# Side-chain replacements in a nanobody designed against an HTH gntR-type domain-containing protein

The target is an HTH gntR-type domain-containing protein from Actinomycetes.

Target sequence: MRNVVLVEVDRFDPTPIYQQVAAIIREQIKSGGLQPRDRIPSESEMVRDHGVARDTARQAVAMLRDEGWVITLPQRGSFVADKENWPAED

Starting nanobody (VHH) binder, numbered sequentially along the chain: EVQLVESGGGLVQPGGSLTLSCAASGFTVSKRVMAWYRQAPGKKRELVAFIFGDGSPDYMDSVKGRFTISRDNAKNSVYLQMNSLRAEDTAVYYCAAFLPGHPRESWGQGTLVTVSS

Predicted structure:
């Protein structure tokens, strides 16, 4: 059974929505709510279940991928990367 | 300069077998998610199989039980063993590498598999 991450954004926060979405998922990874190789919510799931625009969901996933938190396999989804690939803490 | 070079494609009869190889350079296959995709004429490229760094594989439903993805770390290579081949398996097969923190996946040039009587 896979943990479902609830993505709730704050429209009054001046931080761009895609950064807020990325931060929510990043914190779930760091806290252990999402484990290595867990599938994160898809773009379609984020649009349908959490009310974010598709481009916003795409940008959030791209940010997580560029940072090293997830990998994306076209036509399969995005998955939490193995811990050895996670960015170092500040 | 990550490079992936596929080989092993060819013409084979239905029910036959073929092994595709993907030689990697510029990175270590054991630390990446490696995958095989295929593209039939006039169709979109589709995922066939992938393998995590620890050797855990997954497959599209239509190839489960017929195809096996594997890795040889000493040769820095990934393989796709294809058994019980069918006409619908005809496609150009591409090896891909997915590197965390990289904005783009790396792809090979492709190798053609033709399944025909």
């Amino acid at each position: 059974m896979r943990n479902v991450v609830l993505v709730e954004v704050d429209r009054f926060d001046p931080t761009p929505i895609y950064q807020q979405v990325a931060a929510i998922i990043r914190e779930q990874i760091k806290s252990g709510g999402l484990q290595p190789r867990d599938r994160i919510p898809s773009e379609s799931e984020m649009v349908r279940d959490h009310g974010v625009a598709r481009d916003t969901a795409r940008q959030a996933v791209a940010m997580l991928r560029d940072e090293g938190w997830v990998i994306t396999l076209p036509q399969r989804g995005s998955f939490v990367a193995d811990k050895e690939n996670w960015p170092a803490e500040d | 300069e990550v490079q992936l070079v596929e080989s092993g494609g060819g013409l084979v009869q239905p029910g036959g077998s073929l092994t595709l190889s993907c030689a990697a350079s510029g990175f270590t296959v054991s630390k990446r998610v490696m995958a095989w995709y295929r593209q039939a004429p006039g169709k979109k490229r589709e995922l066939v199989a992938f393998i995590f760094g620890d050797g855990s594989p997954d497959y599209m439903d239509s190839v489960k039980g017929r195809f096996t993805i594997s890795r040889d770390n000493a040769k820095n290579s990934v393989y796709l063993q294809m058994n019980s081949l069918r006409a619908e398996d005809t496609a150009v097969y591409y090896c891909a590498a997915f590197l965390p923190g990289h904005p783009r996946e790396s792809w090979g040039q492709g190798t053609l598999v033709t399944v025909s009587s």

All structures are predicted, and every binding outcome is computed from those models rather than measured.

## 1. Positions 100, 101 and 102

Predicted affinity decreases when P100Q, G101N and H102W are introduced into the binder's CDR3. In the starting design, which remains the reference, Pro100 rests against target Ile71, Ala81 and Asn85, Gly101 makes a backbone-to-backbone hydrogen bond with target Arg65, and His102 grazes target Arg65 and Asp66. The variant cannot be placed reliably on the target. Larger side chains may crowd the loop, but no replacement can be singled out.

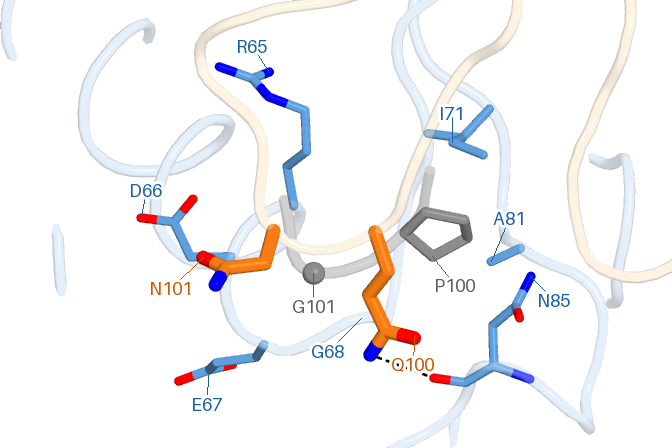
P100Q and G101N are shown near target Arg65, Ile71, Ala81 and Asn85, with old side chains gray, new ones orange and target residues blue. The close-ups each come from a single predicted structure, whose polar contacts are dashed; the text follows the consensus of the predictions, so the two can differ.

## 2. Positions 52, 98 and 100

The variant carrying F52W, F98I and P100N is predicted to bind better and becomes the reference. In CDR2, Phe52 contacts target Arg37, whereas Trp52 also reaches target Ile71 and Phe79, plausibly burying more nonpolar surface. In CDR3, position 98 moves from target Leu73 and Pro74 to Ile71 and Leu73, and Asn100 keeps none of the proline's steady contacts.

The binder also shifts. Its Gly101 gains a backbone hydrogen bond with target Thr72, while His102 and Pro103 meet target Arg65 and Pro74, respectively. Binder Val33 leaves target Leu73, and framework Tyr37 loses its hold on target Pro74. This comparison does not separate the replacements' contributions.

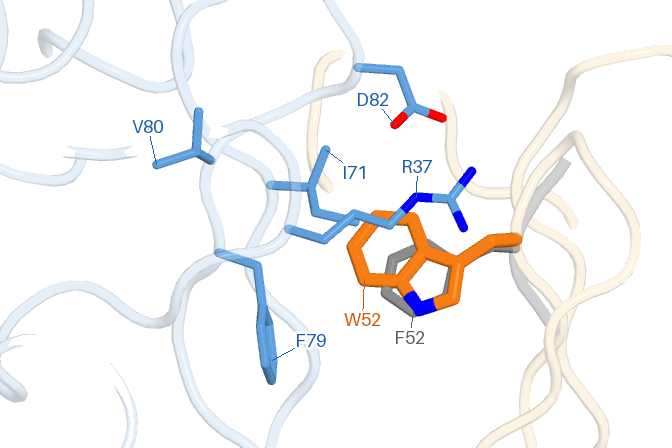
F52W is shown with target Arg37, Ile71 and Phe79.

## 3. Positions 52, 58 and 101

W52Q, D58Q and G101V together give a large predicted loss. The variant gives up the Trp52 ring, the charge that pairs binder Asp58 with target Arg76, and the flexibility of Gly101 where it bonds to target Thr72. Any of these could matter, and no dependable bound model emerges to distinguish them.

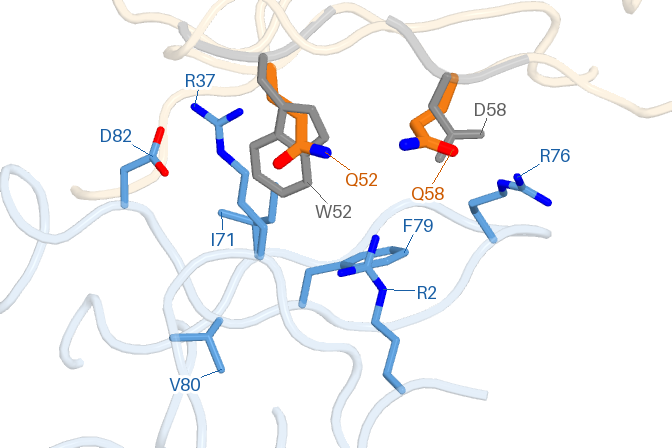
W52Q and D58Q are overlaid on the earlier design's pose, near target Arg37, Ile71, Arg76 and Phe79.

## 4. Position 50

F50Y is disfavored by the calculation. Binder Phe50, in CDR2, lies against target Leu73 and Arg76, and with tyrosine the binder's placement becomes uncertain. The only addition is a hydroxyl group, which suggests that the site lacks either room or a hydrogen-bonding partner for it.

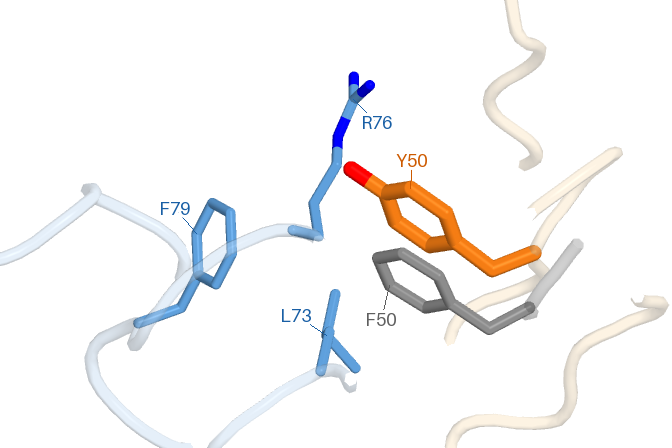
F50Y is shown beside target Leu73, Arg76 and Phe79.

## 5. Positions 31 and 98

With K31V and I98N, the nanobody is predicted to bind worse. Its Lys31, in CDR1, only brushes target Glu84, whereas Ile98 sits against target Ile71 and Leu73. A polar amide would be a poor match for those aliphatic side chains, although the variant's geometry is unresolved and K31V may contribute.

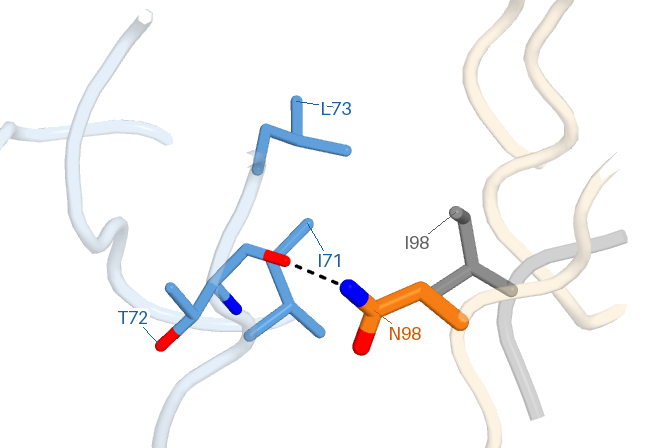
I98N is shown against target Ile71, Thr72 and Leu73.

## 6. Position 52

Predicted affinity decreases sharply with the reversion W52F. Binder Trp52 spans target Arg37, Ile71 and Phe79, and the smaller ring yields no convincing complex. This single replacement isolates the value of tryptophan in the current reference, probably because the broad indole can lie along the arginine while also covering its hydrophobic neighbors.

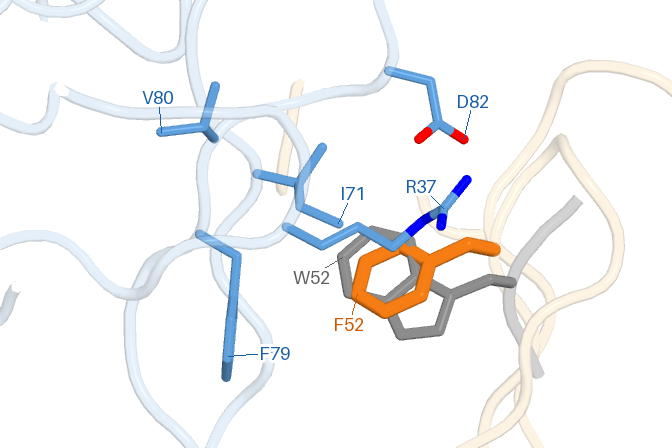
W52F is shown among target Arg37, Ile71 and Phe79.

## 7. Position 53

G53R is strongly disfavored by the calculation. Binder Gly53 has only marginal contact with target Arg37 and Asp82, and the arginine variant finds no well-defined position on the target. A long cationic side chain might crowd the interface or repel target Arg37, or CDR2 may need glycine's backbone freedom. Sparse contact does not guarantee that a position is free to vary.

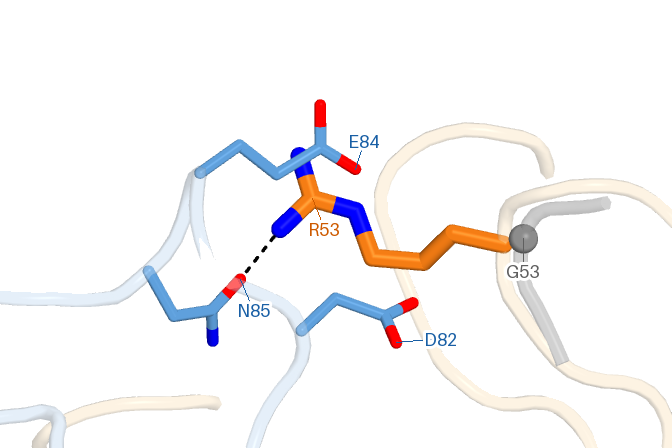
G53R is shown near target Asp82, Glu84 and Asn85.

## 8. Position 58

A predicted loss follows D58G. Binder Asp58 forms a salt bridge with target Arg76, while glycine makes no persistent target contact. Removal of the ion pair is the simplest explanation, though added backbone flexibility could also carry a cost.

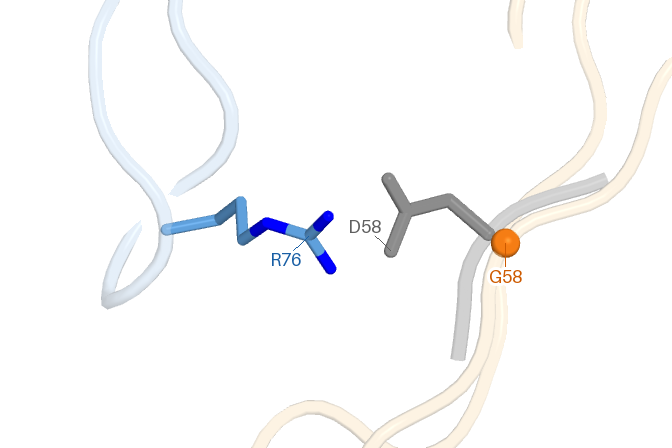
D58G is shown opposite target Arg76.

## 9. Positions 50 and 52

The combination of F50Y and W52M is predicted to bind much worse. It repeats the hydroxyl addition beside target Leu73 and Arg76, and puts a narrow, flexible chain where the indole covers target Arg37, Ile71 and Phe79. The complex is too uncertain for new contacts to be assigned. The loss exceeds that of F50Y alone, suggesting a further penalty from methionine.

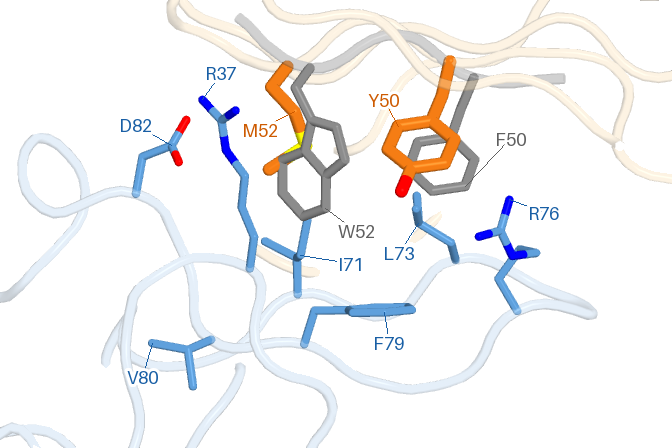
W52M and F50Y are shown with target Arg37, Ile71, Leu73, Arg76 and Phe79.

## 10. Positions 33, 50 and 54

V33F, F50M and D54W decrease predicted affinity substantially. In the reference, binder Val33 touches target Ile71, Phe50 meets target Leu73 and Arg76, and Asp54 forms a salt bridge with target Arg37. The variant has no trustworthy bound arrangement. Added bulk, a missing ring and a lost charge pair are all possible causes.

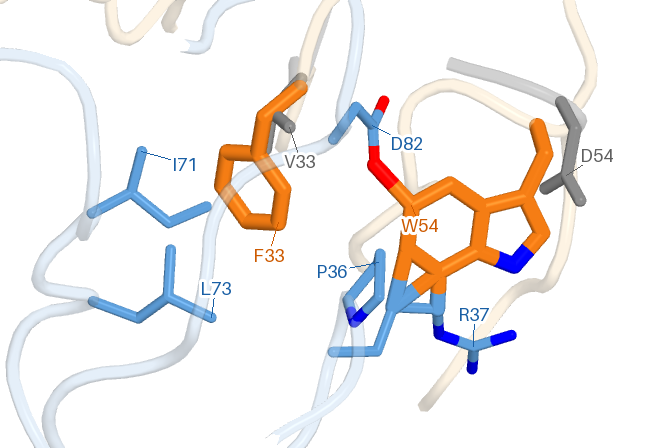
D54W and V33F are shown near target Arg37, Ile71 and Leu73.

## 11. Position 102

H102K increases predicted affinity and is carried into the reference. Like the histidine, binder Lys102 lies against target Arg65, but it brings a positive charge close to that of the arginine. Such a pairing would ordinarily be unfavorable, so the contacts do not explain the gain.

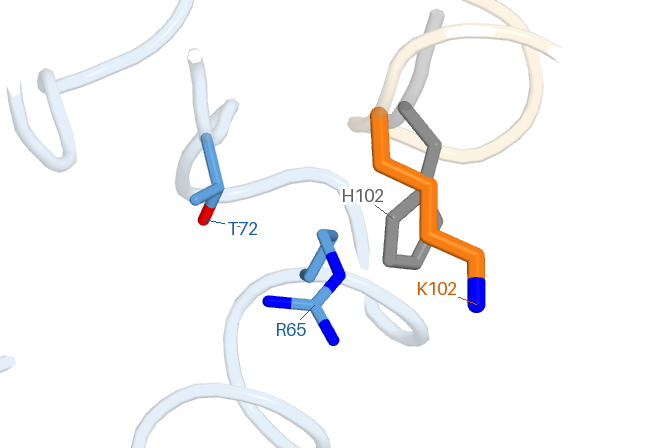
H102K is shown beside target Arg65 and Thr72.

## 12. Positions 56 and 57

The calculation disfavors S56A with P57T. Binder Ser56 hydrogen-bonds to target Arg37, while alanine, lacking the hydroxyl, only skims it. Neither proline nor threonine at binder position 57 steadily engages the target. The lost hydrogen bond is a likely cause, but removing proline may also loosen CDR2.

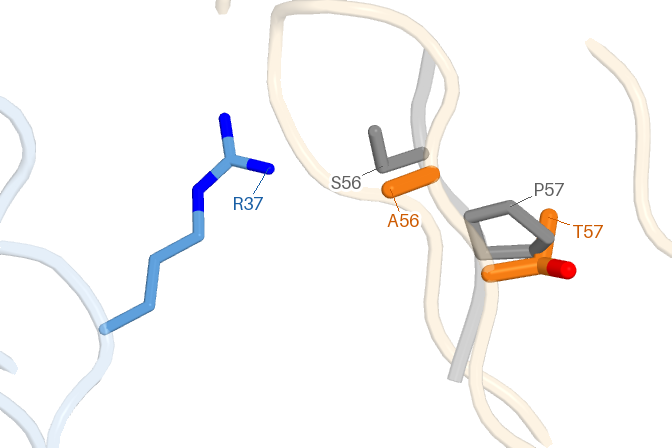
S56A and P57T are shown with target Arg37.

## 13. Positions 31, 52 and 101

A large predicted loss accompanies K31Y, W52D and G101L. Binder Lys31 is peripheral, near target Glu84, but Asp52 puts a small charged group where tryptophan covers target Ile71 and Phe79. Leu101 may also hinder the close backbone approach to target Thr72. These readings rest on the reference, since the variant's orientation is poorly defined.

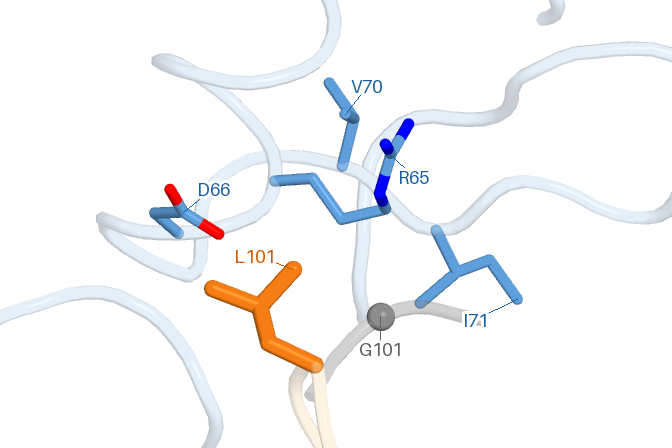
G101L is overlaid on the earlier design's pose, near target Arg65, Asp66, Val70 and Ile71.

## 14. Position 104

R104P leaves predicted affinity essentially unchanged and is not retained. Neither residue at this CDR3 position holds a lasting contact with the target, which may explain the tolerance. The backbone of binder Tyr59 gains a hydrogen bond to target Arg76, without evident net benefit.

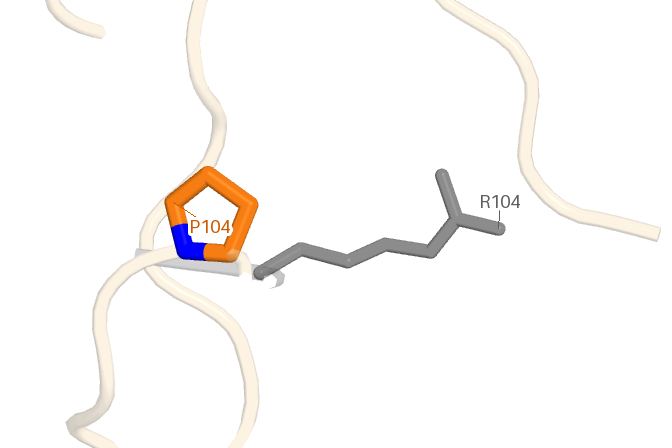
R104P is shown with no target residue close enough to draw.

## 15. Positions 50, 54 and 56

The F50D, D54L and S56D variant is predicted to bind worse. Binder Asp50 forms a salt bridge with target Arg76, replacing the ring's contacts with that residue and Leu73. At target Arg37, the salt bridge from binder Asp54 and the hydrogen bond from Ser56 give way to backbone hydrogen bonds from Leu54 and Asp56. The new polar contacts apparently do not compensate for those removed.

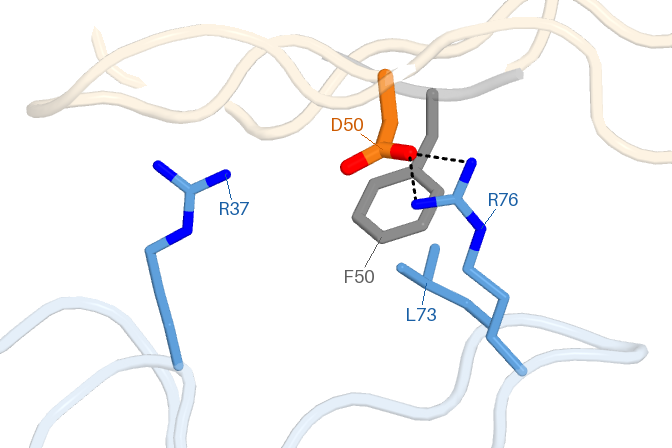
F50D is shown among target Arg37, Leu73 and Arg76.

## 16. Positions 32 and 105

R32N and E105P give a predicted gain, and both enter the reference. Binder position 32 has no steady target contact before or after. Glu105 has none either, but Pro105 settles against target Pro74, a nonpolar pairing that may also stiffen CDR3.

Binder Tyr37 regains its contact with target Pro74 and its hydrogen bond to that residue's backbone, and Asn100 now meets target Asn85. The like-charge approach of binder Lys102 to target Arg65 disappears, as do the bond from Gly101 to target Thr72 and the contact of Pro103 with target Pro74. This reseating of the loop could account for the gain, though neither replacement is tested alone.

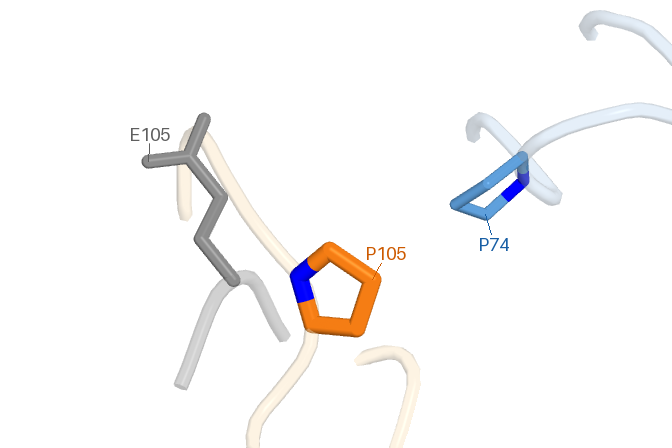
E105P is shown beside target Pro74, with the old binder overlaid on the new pose.

## 17. Positions 52 and 56

Predicted affinity decreases greatly with W52M and S56Y. Binder Met52 keeps contact with target Arg37 but loses Ile71 and Phe79, and Tyr56 leans on that arginine in place of serine's hydrogen bond. Binder Asp54 also comes close to the like-charged target Asp82. Reduced hydrophobic coverage, the missing bond and repulsion may all contribute.

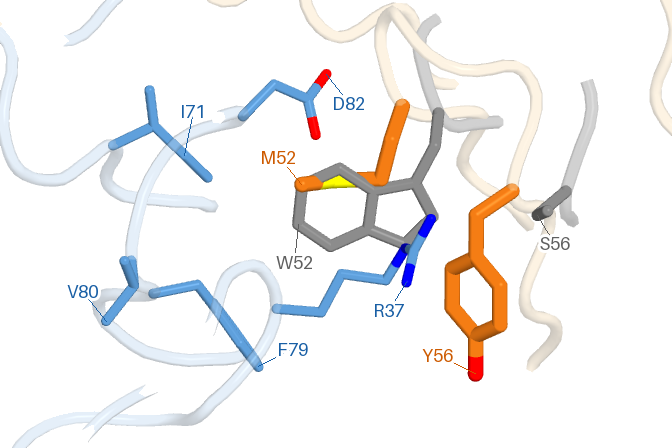
W52M and S56Y are shown with target Arg37, Ile71, Phe79 and Asp82.

## 18. Positions 52 and 56

W52F with S56L is disfavored by the calculation. Binder Phe52 still reaches target Arg37 and Phe79 but falls short of Ile71, while Leu56 touches target Arg37 without the hydrogen bond. The loss is milder than in variant 17, perhaps because a ring preserves more of tryptophan's coverage, although position 56 differs too.

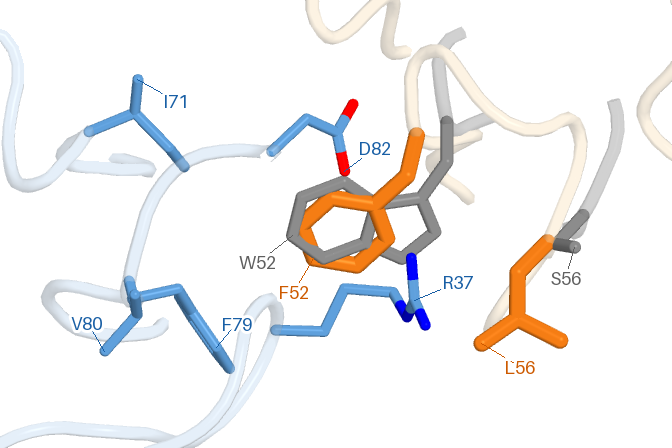
W52F and S56L are shown near target Arg37, Ile71 and Phe79.

## 19. Position 98

I98L produces a predicted loss. Binder Ile98 contacts target Ile71 and Leu73, whereas leucine keeps only Leu73. The isomers are alike in size and hydrophobicity, so the position of the branch probably determines the fit against this target strand.

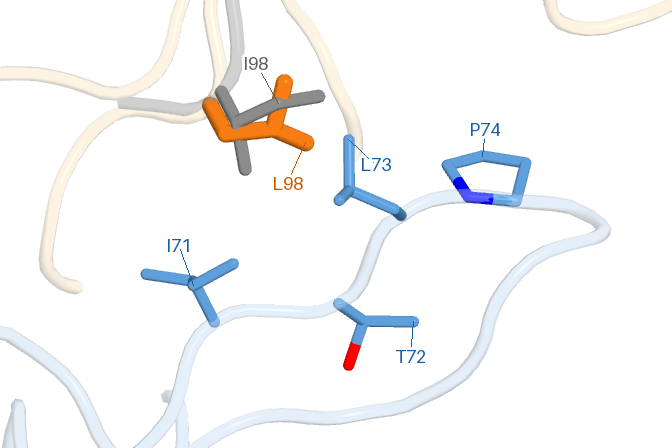
I98L is shown along target Ile71, Thr72, Leu73 and Pro74.

## Final design and predicted preferences

Variant 16 is the best design overall, carrying R32N, F52W, F98I, P100N, H102K and E105P. It is predicted to bind far better than the starting nanobody, and its interface is modelled with moderate confidence.

Final sequence: EVQLVESGGGLVQPGGSLTLSCAASGFTVSKNVMAWYRQAPGKKRELVAFIWGDGSPDYMDSVKGRFTISRDNAKNSVYLQMNSLRAEDTAVYYCAAILNGKPRPSWGQGTLVTVSS

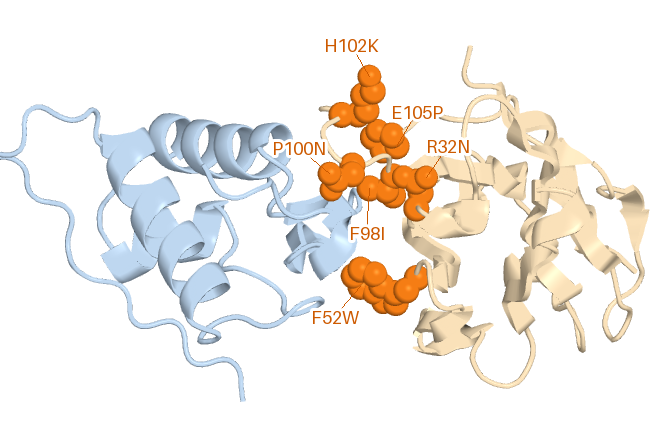
The final complex is shown with the target pale blue, the binder pale orange and the side chains that differ from the start as orange spheres.

The predictions favor a binder that covers target Ile71, Leu73, Pro74 and Phe79 with closely fitting nonpolar groups and supplies polar partners for target Arg37 and Arg76. Single replacements support tryptophan at binder position 52, phenylalanine at 50, isoleucine at 98, aspartate at 58 and glycine at 53. Lysine is also favored over histidine at 102, for reasons the contacts leave open.

Evidence for other positions comes from combined replacements or the model alone. Binder Asp54 and Ser56 offer target Arg37 a carboxylate and a hydroxyl, and Asn100 hydrogen-bonds to the backbone of target Asn85. Binder Tyr37 and Pro105 engage target Pro74, the compact Val33 meets target Ile71, and framework Leu47 lies against target Arg76.

On the binder, the calculations argue against shrinking Trp52, adding polarity at 50 or 98, moving the branch of Ile98, placing arginine at 53, and removing the side chains that pair with target Arg37 and Arg76.